# An antibody Fv against a Paenibacillus carrier domain-containing protein

A glutamate on a helix stands out in this site on a carrier domain-containing protein from Paenibacillus. In the starting antibody Fv, arginines pair with its charge while tyrosine and leucine rest against it.

Target: MNKFELVQSIISKIMNVPVEKVTLESVKSDFEHWDSLNQLNLVMELEAIFNVSIPIDEIANIDSVESILHILNSIHN

Starting design: VH: QVQLVQSGAEVKKPGASVKVSCKAFGYTFEDYYIHWVRQAPGQGLEWVGWIYPESGLTKYAQKFQGRVTMTRDTSISTAYMELSRLRSDDTAVYYCARRKLGGPPRYLDVWGQGTMVTVSS VL: DIQMTQSPSSVSASVGDRVTIACRASQDISNKLNWYQQRPGKAPQLLIYAASNLQSGVPSRFSGSGSGTDFTLTINSLQPEDFATYYCQQYDDLPLTFGGGTKLEIK

In silico complex, binder last:
Amino acid sequence: MNKFELVQSIISKIMNVPVEKVTLESVKSDFEHWDSLNQLNLVMELEAIFNVSIPIDEIANIDSVESILHILNSIHN
Amino acid sequence: QVQLVQSGAEVKKPGASVKVSCKAFGYTFEDYYIHWVRQAPGQGLEWVGWIYPESGLTKYAQKFQGRVTMTRDTSISTAYMELSRLRSDDTAVYYCARRKLGGPPRYLDVWGQGTMVTVSS
Amino acid sequence: DIQMTQSPSSVSASVGDRVTIACRASQDISNKLNWYQQRPGKAPQLLIYAASNLQSGVPSRFSGSGSGTDFTLTINSLQPEDFATYYCQQYDDLPLTFGGGTKLEIK
Repeated sequence: MNKFELVQSIISKIMNVPVEKVTLESVKSDFEHWDSLNQLNLVMELEAIFNVSIPIDEIANIDSVESILHILNSIHN
Repeated sequence: QVQLVQSGAEVKKPGASVKVSCKAFGYTFEDYYIHWVRQAPGQGLEWVGWIYPESGLTKYAQKFQGRVTMTRDTSISTAYMELSRLRSDDTAVYYCARRKLGGPPRYLDVWGQGTMVTVSS
Repeated sequence: DIQMTQSPSSVSASVGDRVTIACRASQDISNKLNWYQQRPGKAPQLLIYAASNLQSGVPSRFSGSGSGTDFTLTINSLQPEDFATYYCQQYDDLPLTFGGGTKLEIK
């Protein structure tokens, strides 16, 4: 699975939406259940699946699928 | 020295296919979409589609659906656009351009030099 | 599809002039509009993104304004290198669409 497919699956699970509803263009406001609690759950799942530590100052920048992918790309170089 | 370098000009007959390459230099290829935009002689700009190189996902303008295929080889930082069943009104300069991953604002900040594709009988 | 209409299609001006180019979207696109410059025989280059933000390296004589459906590009004190074709482009929805272009010619 590539990074997009993994992120897509994580968001689908946490936000309780069909996987096909999660696209590259998807933003936080597209998901009813993307609240503060699920923001934390999303970060924990991303850290677990990708085996990374997301810097605290980047957590606030997570507002879309593209922002997550950008953060993951910058950590892995 | 961020740049996109495209393959050379092509002359084709109607009904043929063309494959244009776009090689990226000086940045992380997977962190940018590659868009394709064409320009017929003396005309304006027309969007063809995009590819996201990390996943290989594509979106095509409806007008090109069924005739265009966008691919990439991440090992050589190269995107490709193949247009099939060419006709004379496909004669244009074809540009690749990058768009940063990371959400809005969304803009094409670096463009390739263009590839002239001429379709004549 | 979102249609982008530019006016005028061409304009003649002299070095030192102020020029304004208009772009109208067929629907509200908020500020999701970019401007590109294309010199003869060259690829387009980004000038302005999100209606009003200058791209790095673009001279301050260029400015953009507008929101919703009506946008303008203004060039103060034209220079010889500014004679080119200018395109607006919306990114509110796919397909990305461009205006028909405005050719700026030396008088």

All structures and outcomes are computed rather than measured, with each effect drawn from a comparison of predicted interfaces. Binder residues are marked VH or VL, unmarked residues are the target's, and numbering is sequential along each chain.

The glutamate is E66, held by VH R99, VH R106, VH Y33 and VH L101. CDR-H2 covers the hydrophobic F4, L24 and L69 and extends to N2 and K3, while CDR-H1 reaches N73. Each mutant is made from, and compared with, the current lead, initially the starting design.

## The VH loops around E66, N73 and F4

Is predicted binding to the target lower or higher after VH D31G/L101N?

Prediction: Lower. In the current lead, VH D31 hydrogen-bonds to N73 and VH L101 rests against E66 and L69. The mutant cannot be placed reliably. Glycine removes a polar side chain and asparagine replaces a hydrophobic one, so either could be responsible.

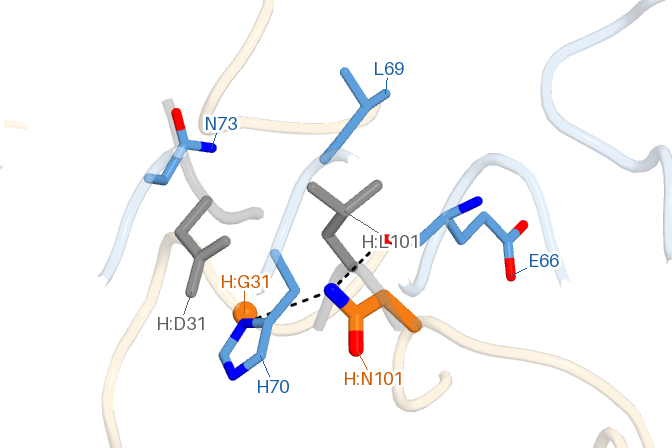
VH D31G/L101N beside E66, L69, H70 and N73, with old side chains gray, new ones orange and target residues blue. Only one of the repeated predictions is pictured each time, with dashes for its possible hydrogen bonds; the text goes by what most predictions agree on, which may be fewer bonds.

Is the Fv expected to bind better with VH L101V?

Prediction: No, worse. Leucine's fit against E66 and L69 gives way to an uncertain pose. Valine is still hydrophobic but is shorter and branches nearer the backbone, which suggests that shape matters at this CDR-H3 position.

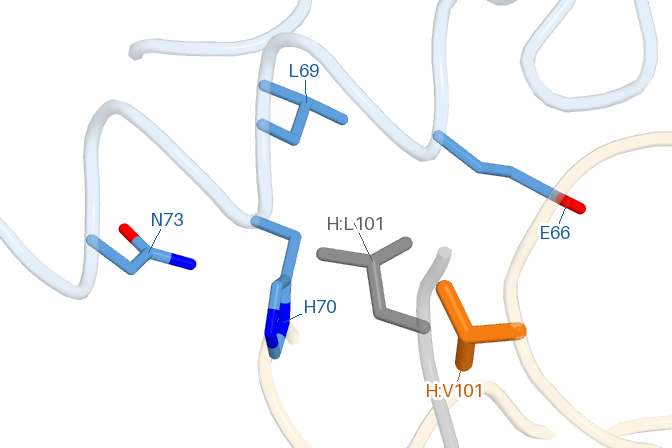
VH L101V with E66, L69, H70 and N73.

Does VH E30S/E54S do anything to modelled binding at all?

Prediction: Yes, it weakens it. VH E30 only grazes N73, whereas VH E54 lies against N2 and K3 and hydrogen-bonds to the backbone of K3 and F4. No dependable pose emerges with the serines. Losing the reach and charge of VH E54 seems the likelier cause, though the replacements are not separated.

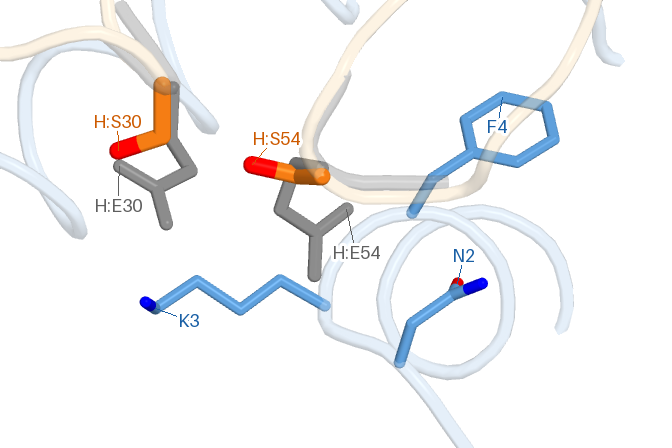
VH E30S/E54S laid onto the current lead's pose, with N2, K3 and F4.

Weaker or stronger: predicted binding with VH Y52V/G102R?

Prediction: Weaker. The VH Y52 ring covers L24 and L69, and VH G102 just brushes E66, but the mutant's placement is unresolved. Valine may cover too little, or arginine may crowd the loop despite the acid nearby.

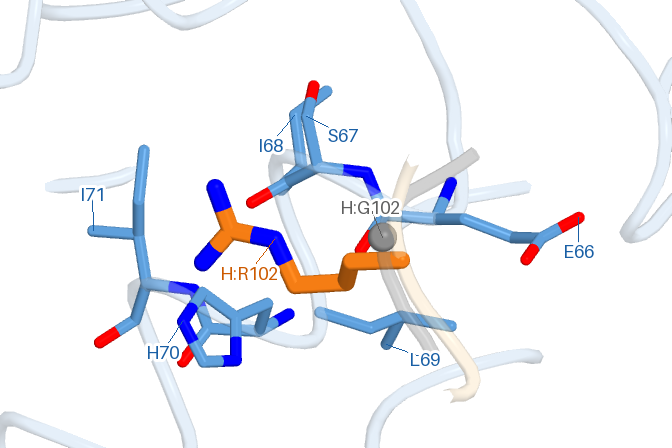
VH G102R laid onto the current lead's pose, with the target from E66 to I71.

Is computed binding lower or higher after VH S55M?

Prediction: Lower. The small CDR-H2 serine sits against F4, and with methionine the Fv has no well-defined position. A hydrophobic side chain generally suits phenylalanine, but there may be no room for one this long.

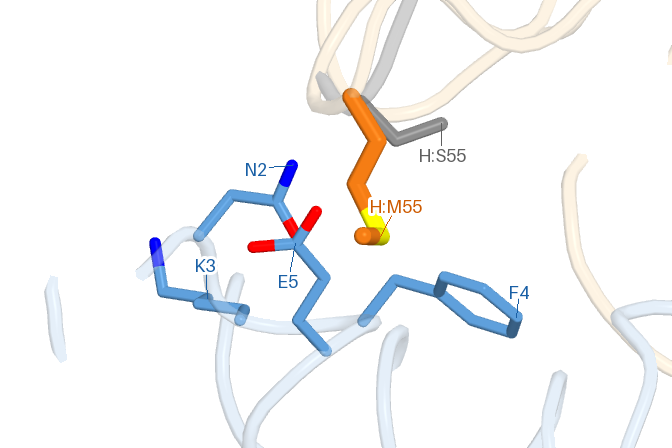
VH S55M superposed on the current lead's pose, near N2, K3, F4 and E5.

Is the Fv predicted to bind better with VH R99N?

Prediction: No, worse, so the starting design remains the current lead. VH R99 forms a salt bridge with E66, which a short, neutral asparagine cannot do. That is a plausible cause, although the mutant's pose is too uncertain to show its contacts.

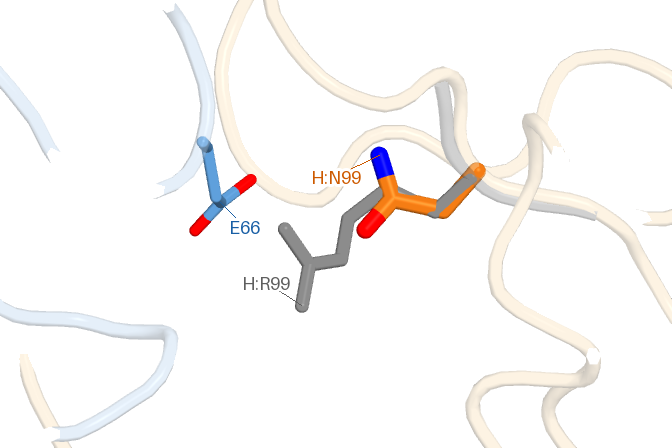
VH R99N superposed on the current lead's pose, with E66.

## CDR-H2 at F4 and L24

Does VH L57Q have any effect on predicted binding?

Prediction: Yes, it strengthens it greatly, and this mutant becomes the current lead. Glutamine lies against F4 and L24 as leucine does, and the backbone of VH E30 gains a hydrogen bond to N73. Glutamine may offer its carbon chain to the hydrophobic patch while its amide tolerates water, but the contacts do not fully explain so large a gain.

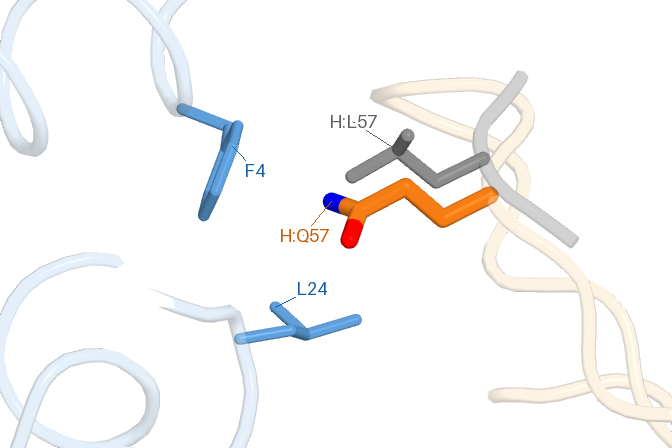
VH L57Q beside F4 and L24.

Weaker or stronger: modelled binding with VH S55M, now alongside VH Q57?

Prediction: Much weaker. Serine's contact with F4 again gives way to an unreliable pose. The same direction in both backgrounds supports the inference that space beside F4 is tight.

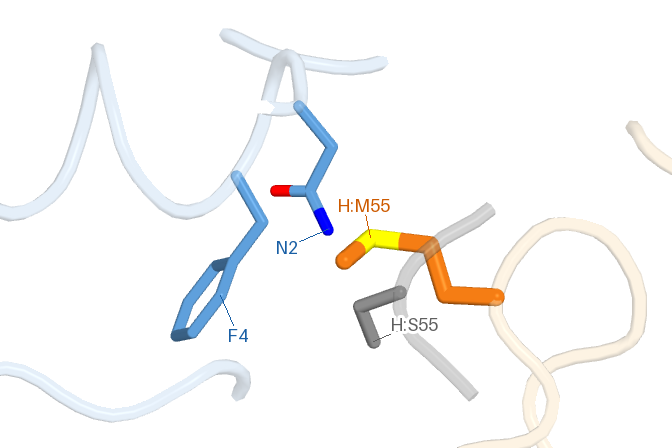
VH S55M with N2 and F4.

## CDR-H1 from L24 to N73

Is predicted binding lower or higher after VH Y33L?

Prediction: Neither; it is essentially the same, and the replacement is not kept. Tyrosine contacts L24 and E66 and hydrogen-bonds to E66, while leucine retains only L24. Hydrogen bonds from VH E30 to N73 and VH D31 to H70 also go, as does the VH Q57 contact with L24. New packing may compensate: VH D31 settles against N73, and VH W50 and VH K59 against E25.

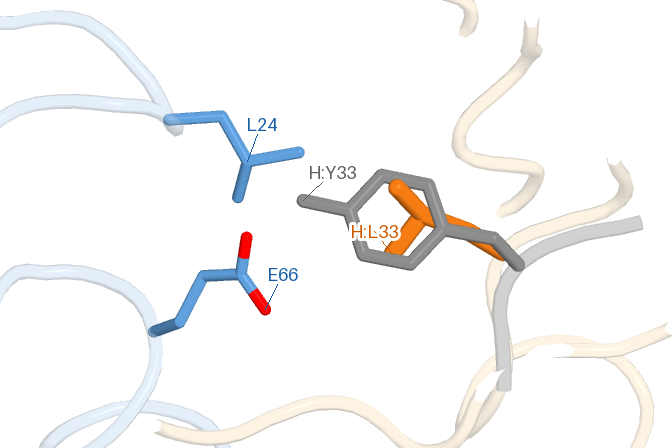
VH Y33L with L24 and E66.

Is the Fv expected to bind better with VH D31Y?

Prediction: No, worse. Aspartate hydrogen-bonds to H70 and N73, whereas tyrosine only leans on N73. The pose shifts, adding hydrogen bonds from VH Y33 to the L24 backbone and VH W50 to E25. Meanwhile VH E30 loses its bond to N73, and VH E54 its hold on N2 and the K3 backbone. A compact hydrogen-bond acceptor probably suits this polar stretch of helix better than a bulky ring.

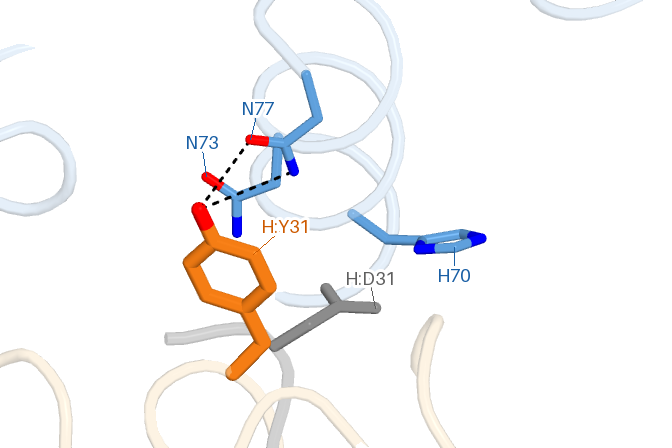
VH D31Y near H70, N73 and N77.

## The target loops at E25 and N77

Does VL L94Y do anything to computed binding?

Prediction: Yes, it strengthens it, and the replacement is carried forward. This CDR-L3 leucine has no consistent partner, but tyrosine reaches E25, resting against it and forming a hydrogen bond. VH R99 and VH R106 also gain salt bridges to E25. Engaging this acid appears to outweigh losses in CDR-H2, where VH E54 releases N2 and the F4 backbone, and VH S55 leaves F4.

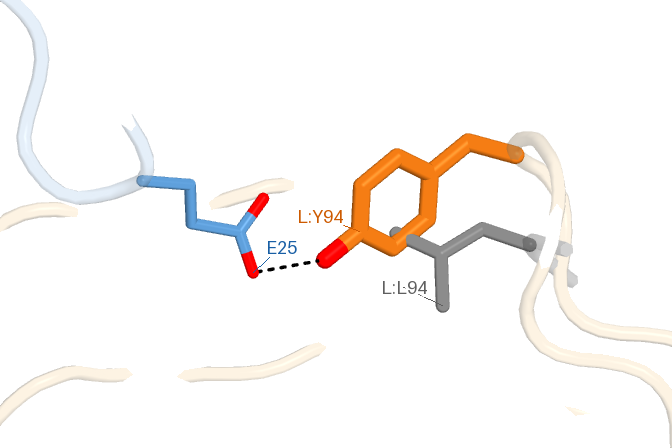
VL L94Y with E25.

Weaker or stronger: predicted binding with VH T28N/E30F?

Prediction: Stronger, and both replacements join the current lead. VH T28 only skims N77, and asparagine stays marginal near N73 and N77. VH E30, by now in faint contact with N73, gives way to a phenylalanine whose backbone hydrogen-bonds to it, and VH E54 regains N2. Since glutamate can make that backbone bond too, the benefit may lie in how CDR-H1 sits. Neither replacement can be credited alone.

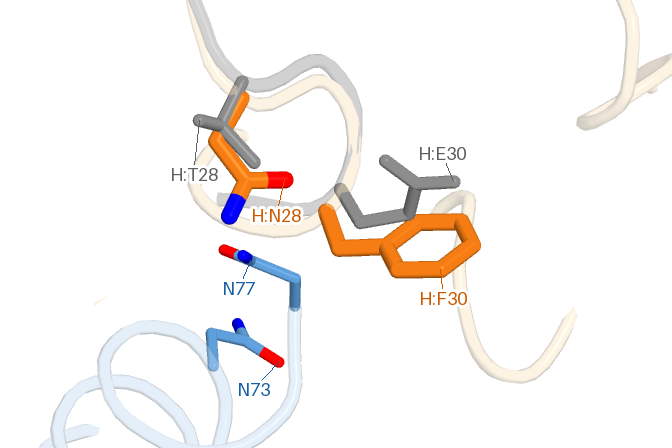
VH T28N/E30F near N73 and N77.

## The VH contacts at L24 and K3

Is modelled binding lower or higher after VH Y33L/E54Q?

Prediction: Much lower. VH L33 loses tyrosine's contacts with E66 and scarcely reaches L24. VH Q54 stays against K3 but loses N2 and the bond to the K3 backbone. The VH R99 bridge to E25 and the VH G103 backbone bond to E66 also vanish, although VH W50 gains E25 and VH Y52 gains L69. The earlier neutrality of VH Y33L casts suspicion on the lost charge near K3, but the background has changed, so either replacement may contribute.

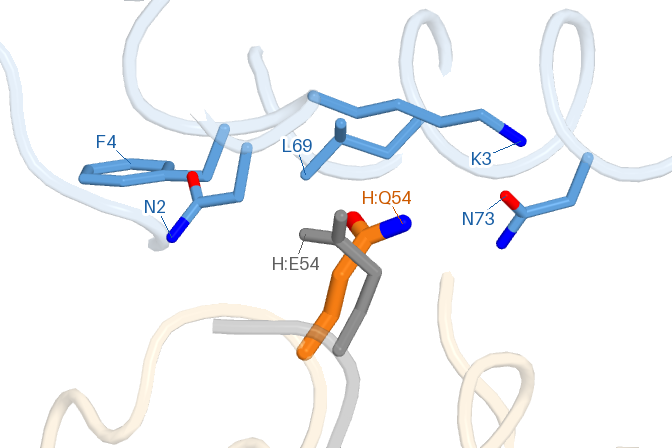
VH E54Q with N2, K3, F4, L69 and N73.

Is the Fv predicted to bind better with VH Y52I?

Prediction: No, far worse. Tyrosine rests on L24 in the current lead, and the isoleucine mutant finds no convincing placement. As the earlier mutant carrying valine here also suggests, a branched aliphatic side chain may be a poor substitute for a broad ring.

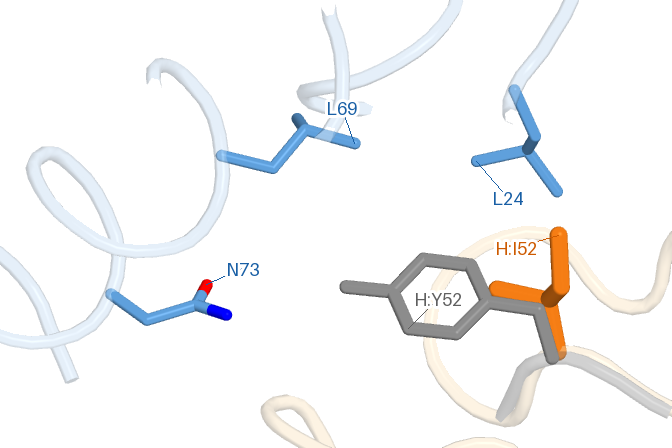
VH Y52I laid onto the current lead's pose, with L24, L69 and N73.

## CDR-H3 and CDR-L3 at E66 and E25

Does VH R99K/K100Q change predicted binding at all?

Prediction: Yes, it strengthens it, making this mutant the current lead. VH K99 keeps arginine's salt bridge to E66 but not the one to E25, and VH Q100, like the lysine it replaces, only brushes E66 and H70. VH E54 gains a salt bridge with K3, while VH G103 loses its backbone bond to E66. These mixed changes do not clearly explain the gain or assign it to either replacement.

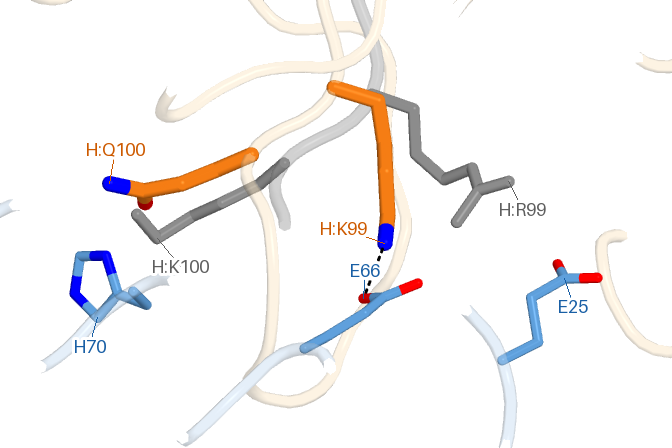
VH R99K/K100Q with E25, E66 and H70.

Weaker or stronger: computed binding with VH L101F/VL Y94H?

Prediction: Much weaker. In the current lead, VH L101 fits against E66 and L69 and VL Y94 hydrogen-bonds to E25, while the mutant yields no trustworthy pose. Phenylalanine may be too bulky for the helix surface, histidine too short for E25, or both.

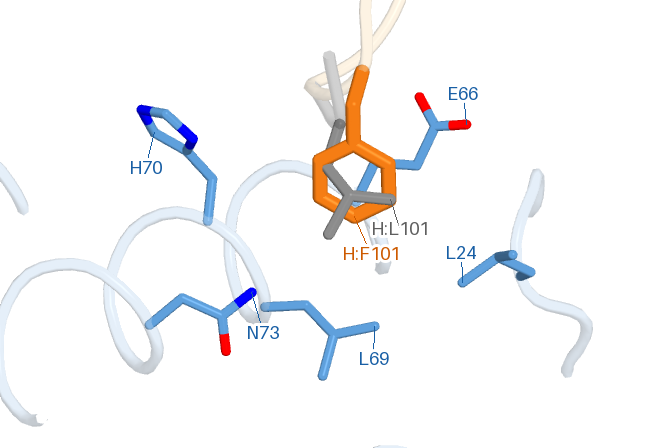
VH L101F with L24, E66, L69, H70 and N73.

Is predicted binding lower or higher after VH L101V in this background?

Prediction: Much lower. Valine still contacts E66 and L69, and its backbone hydrogen-bonds to H70. Further links appear from VH E54 to the F4 backbone, VH K59 to E25 and VH Q100 to H70. However, VH F30 loses its bond to N73, VH D31 its bond to H70, and VH E54 its salt bridge with K3. The shorter side chain may seat the loops less well, though the contacts alone do not explain the size of the drop.

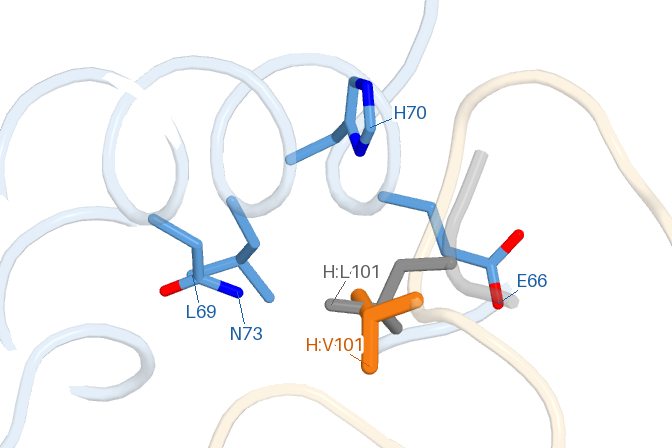
VH L101V beside E66, L69, H70 and N73.

## What the target wants from a binder

The best design in the series carries VH T28N/E30F/L57Q/R99K/K100Q and VL L94Y. It is predicted to bind far better than the start, and its interface is modelled with confidence.

Final design: VH: QVQLVQSGAEVKKPGASVKVSCKAFGYNFFDYYIHWVRQAPGQGLEWVGWIYPESGQTKYAQKFQGRVTMTRDTSISTAYMELSRLRSDDTAVYYCARKQLGGPPRYLDVWGQGTMVTVSS VL: DIQMTQSPSSVSASVGDRVTIACRASQDISNKLNWYQQRPGKAPQLLIYAASNLQSGVPSRFSGSGSGTDFTLTINSLQPEDFATYYCQQYDDYPLTFGGGTKLEIK

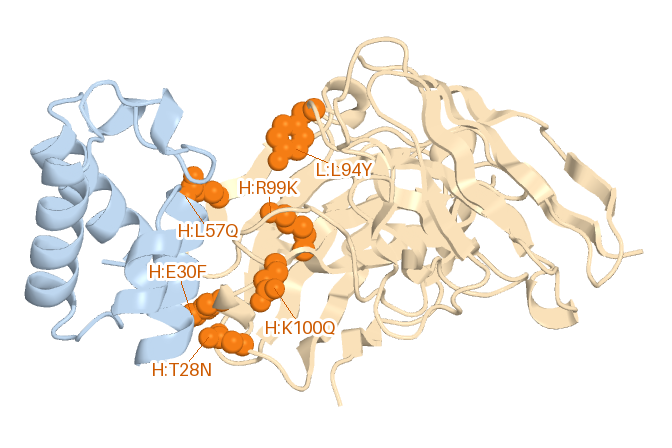
The whole final complex, with the target pale blue, the binder pale orange and side chains that differ from the start as orange spheres.

At the acidic E66 and E25, the predictions favor positive charge from VH K99 and VH R106, with VL Y94 supplying a long hydrogen-bonding side chain to E25. Against E66 and L69, they favor the length and shape of VH L101.

Over L24 and F4, they favor the aromatic VH Y52 beside VH W50, which is not varied, together with the small VH S55 and the polar VH Q57. At the edges, they favor acids: VH D31 for H70 and N73, and probably VH E54 for K3. VH N28 and VH F30 are supported only as a pair, as are VH K99 and VH Q100. VH Y33 spans L24 and E66, although leucine is tolerated there in one background.

The predictions argue against bulk at VH 31 or VH 55, isoleucine at VH 52, a short neutral side chain at VH 99 and valine at VH 101. Removing the charge at VH 54 also looks risky, though that evidence comes only from paired replacements.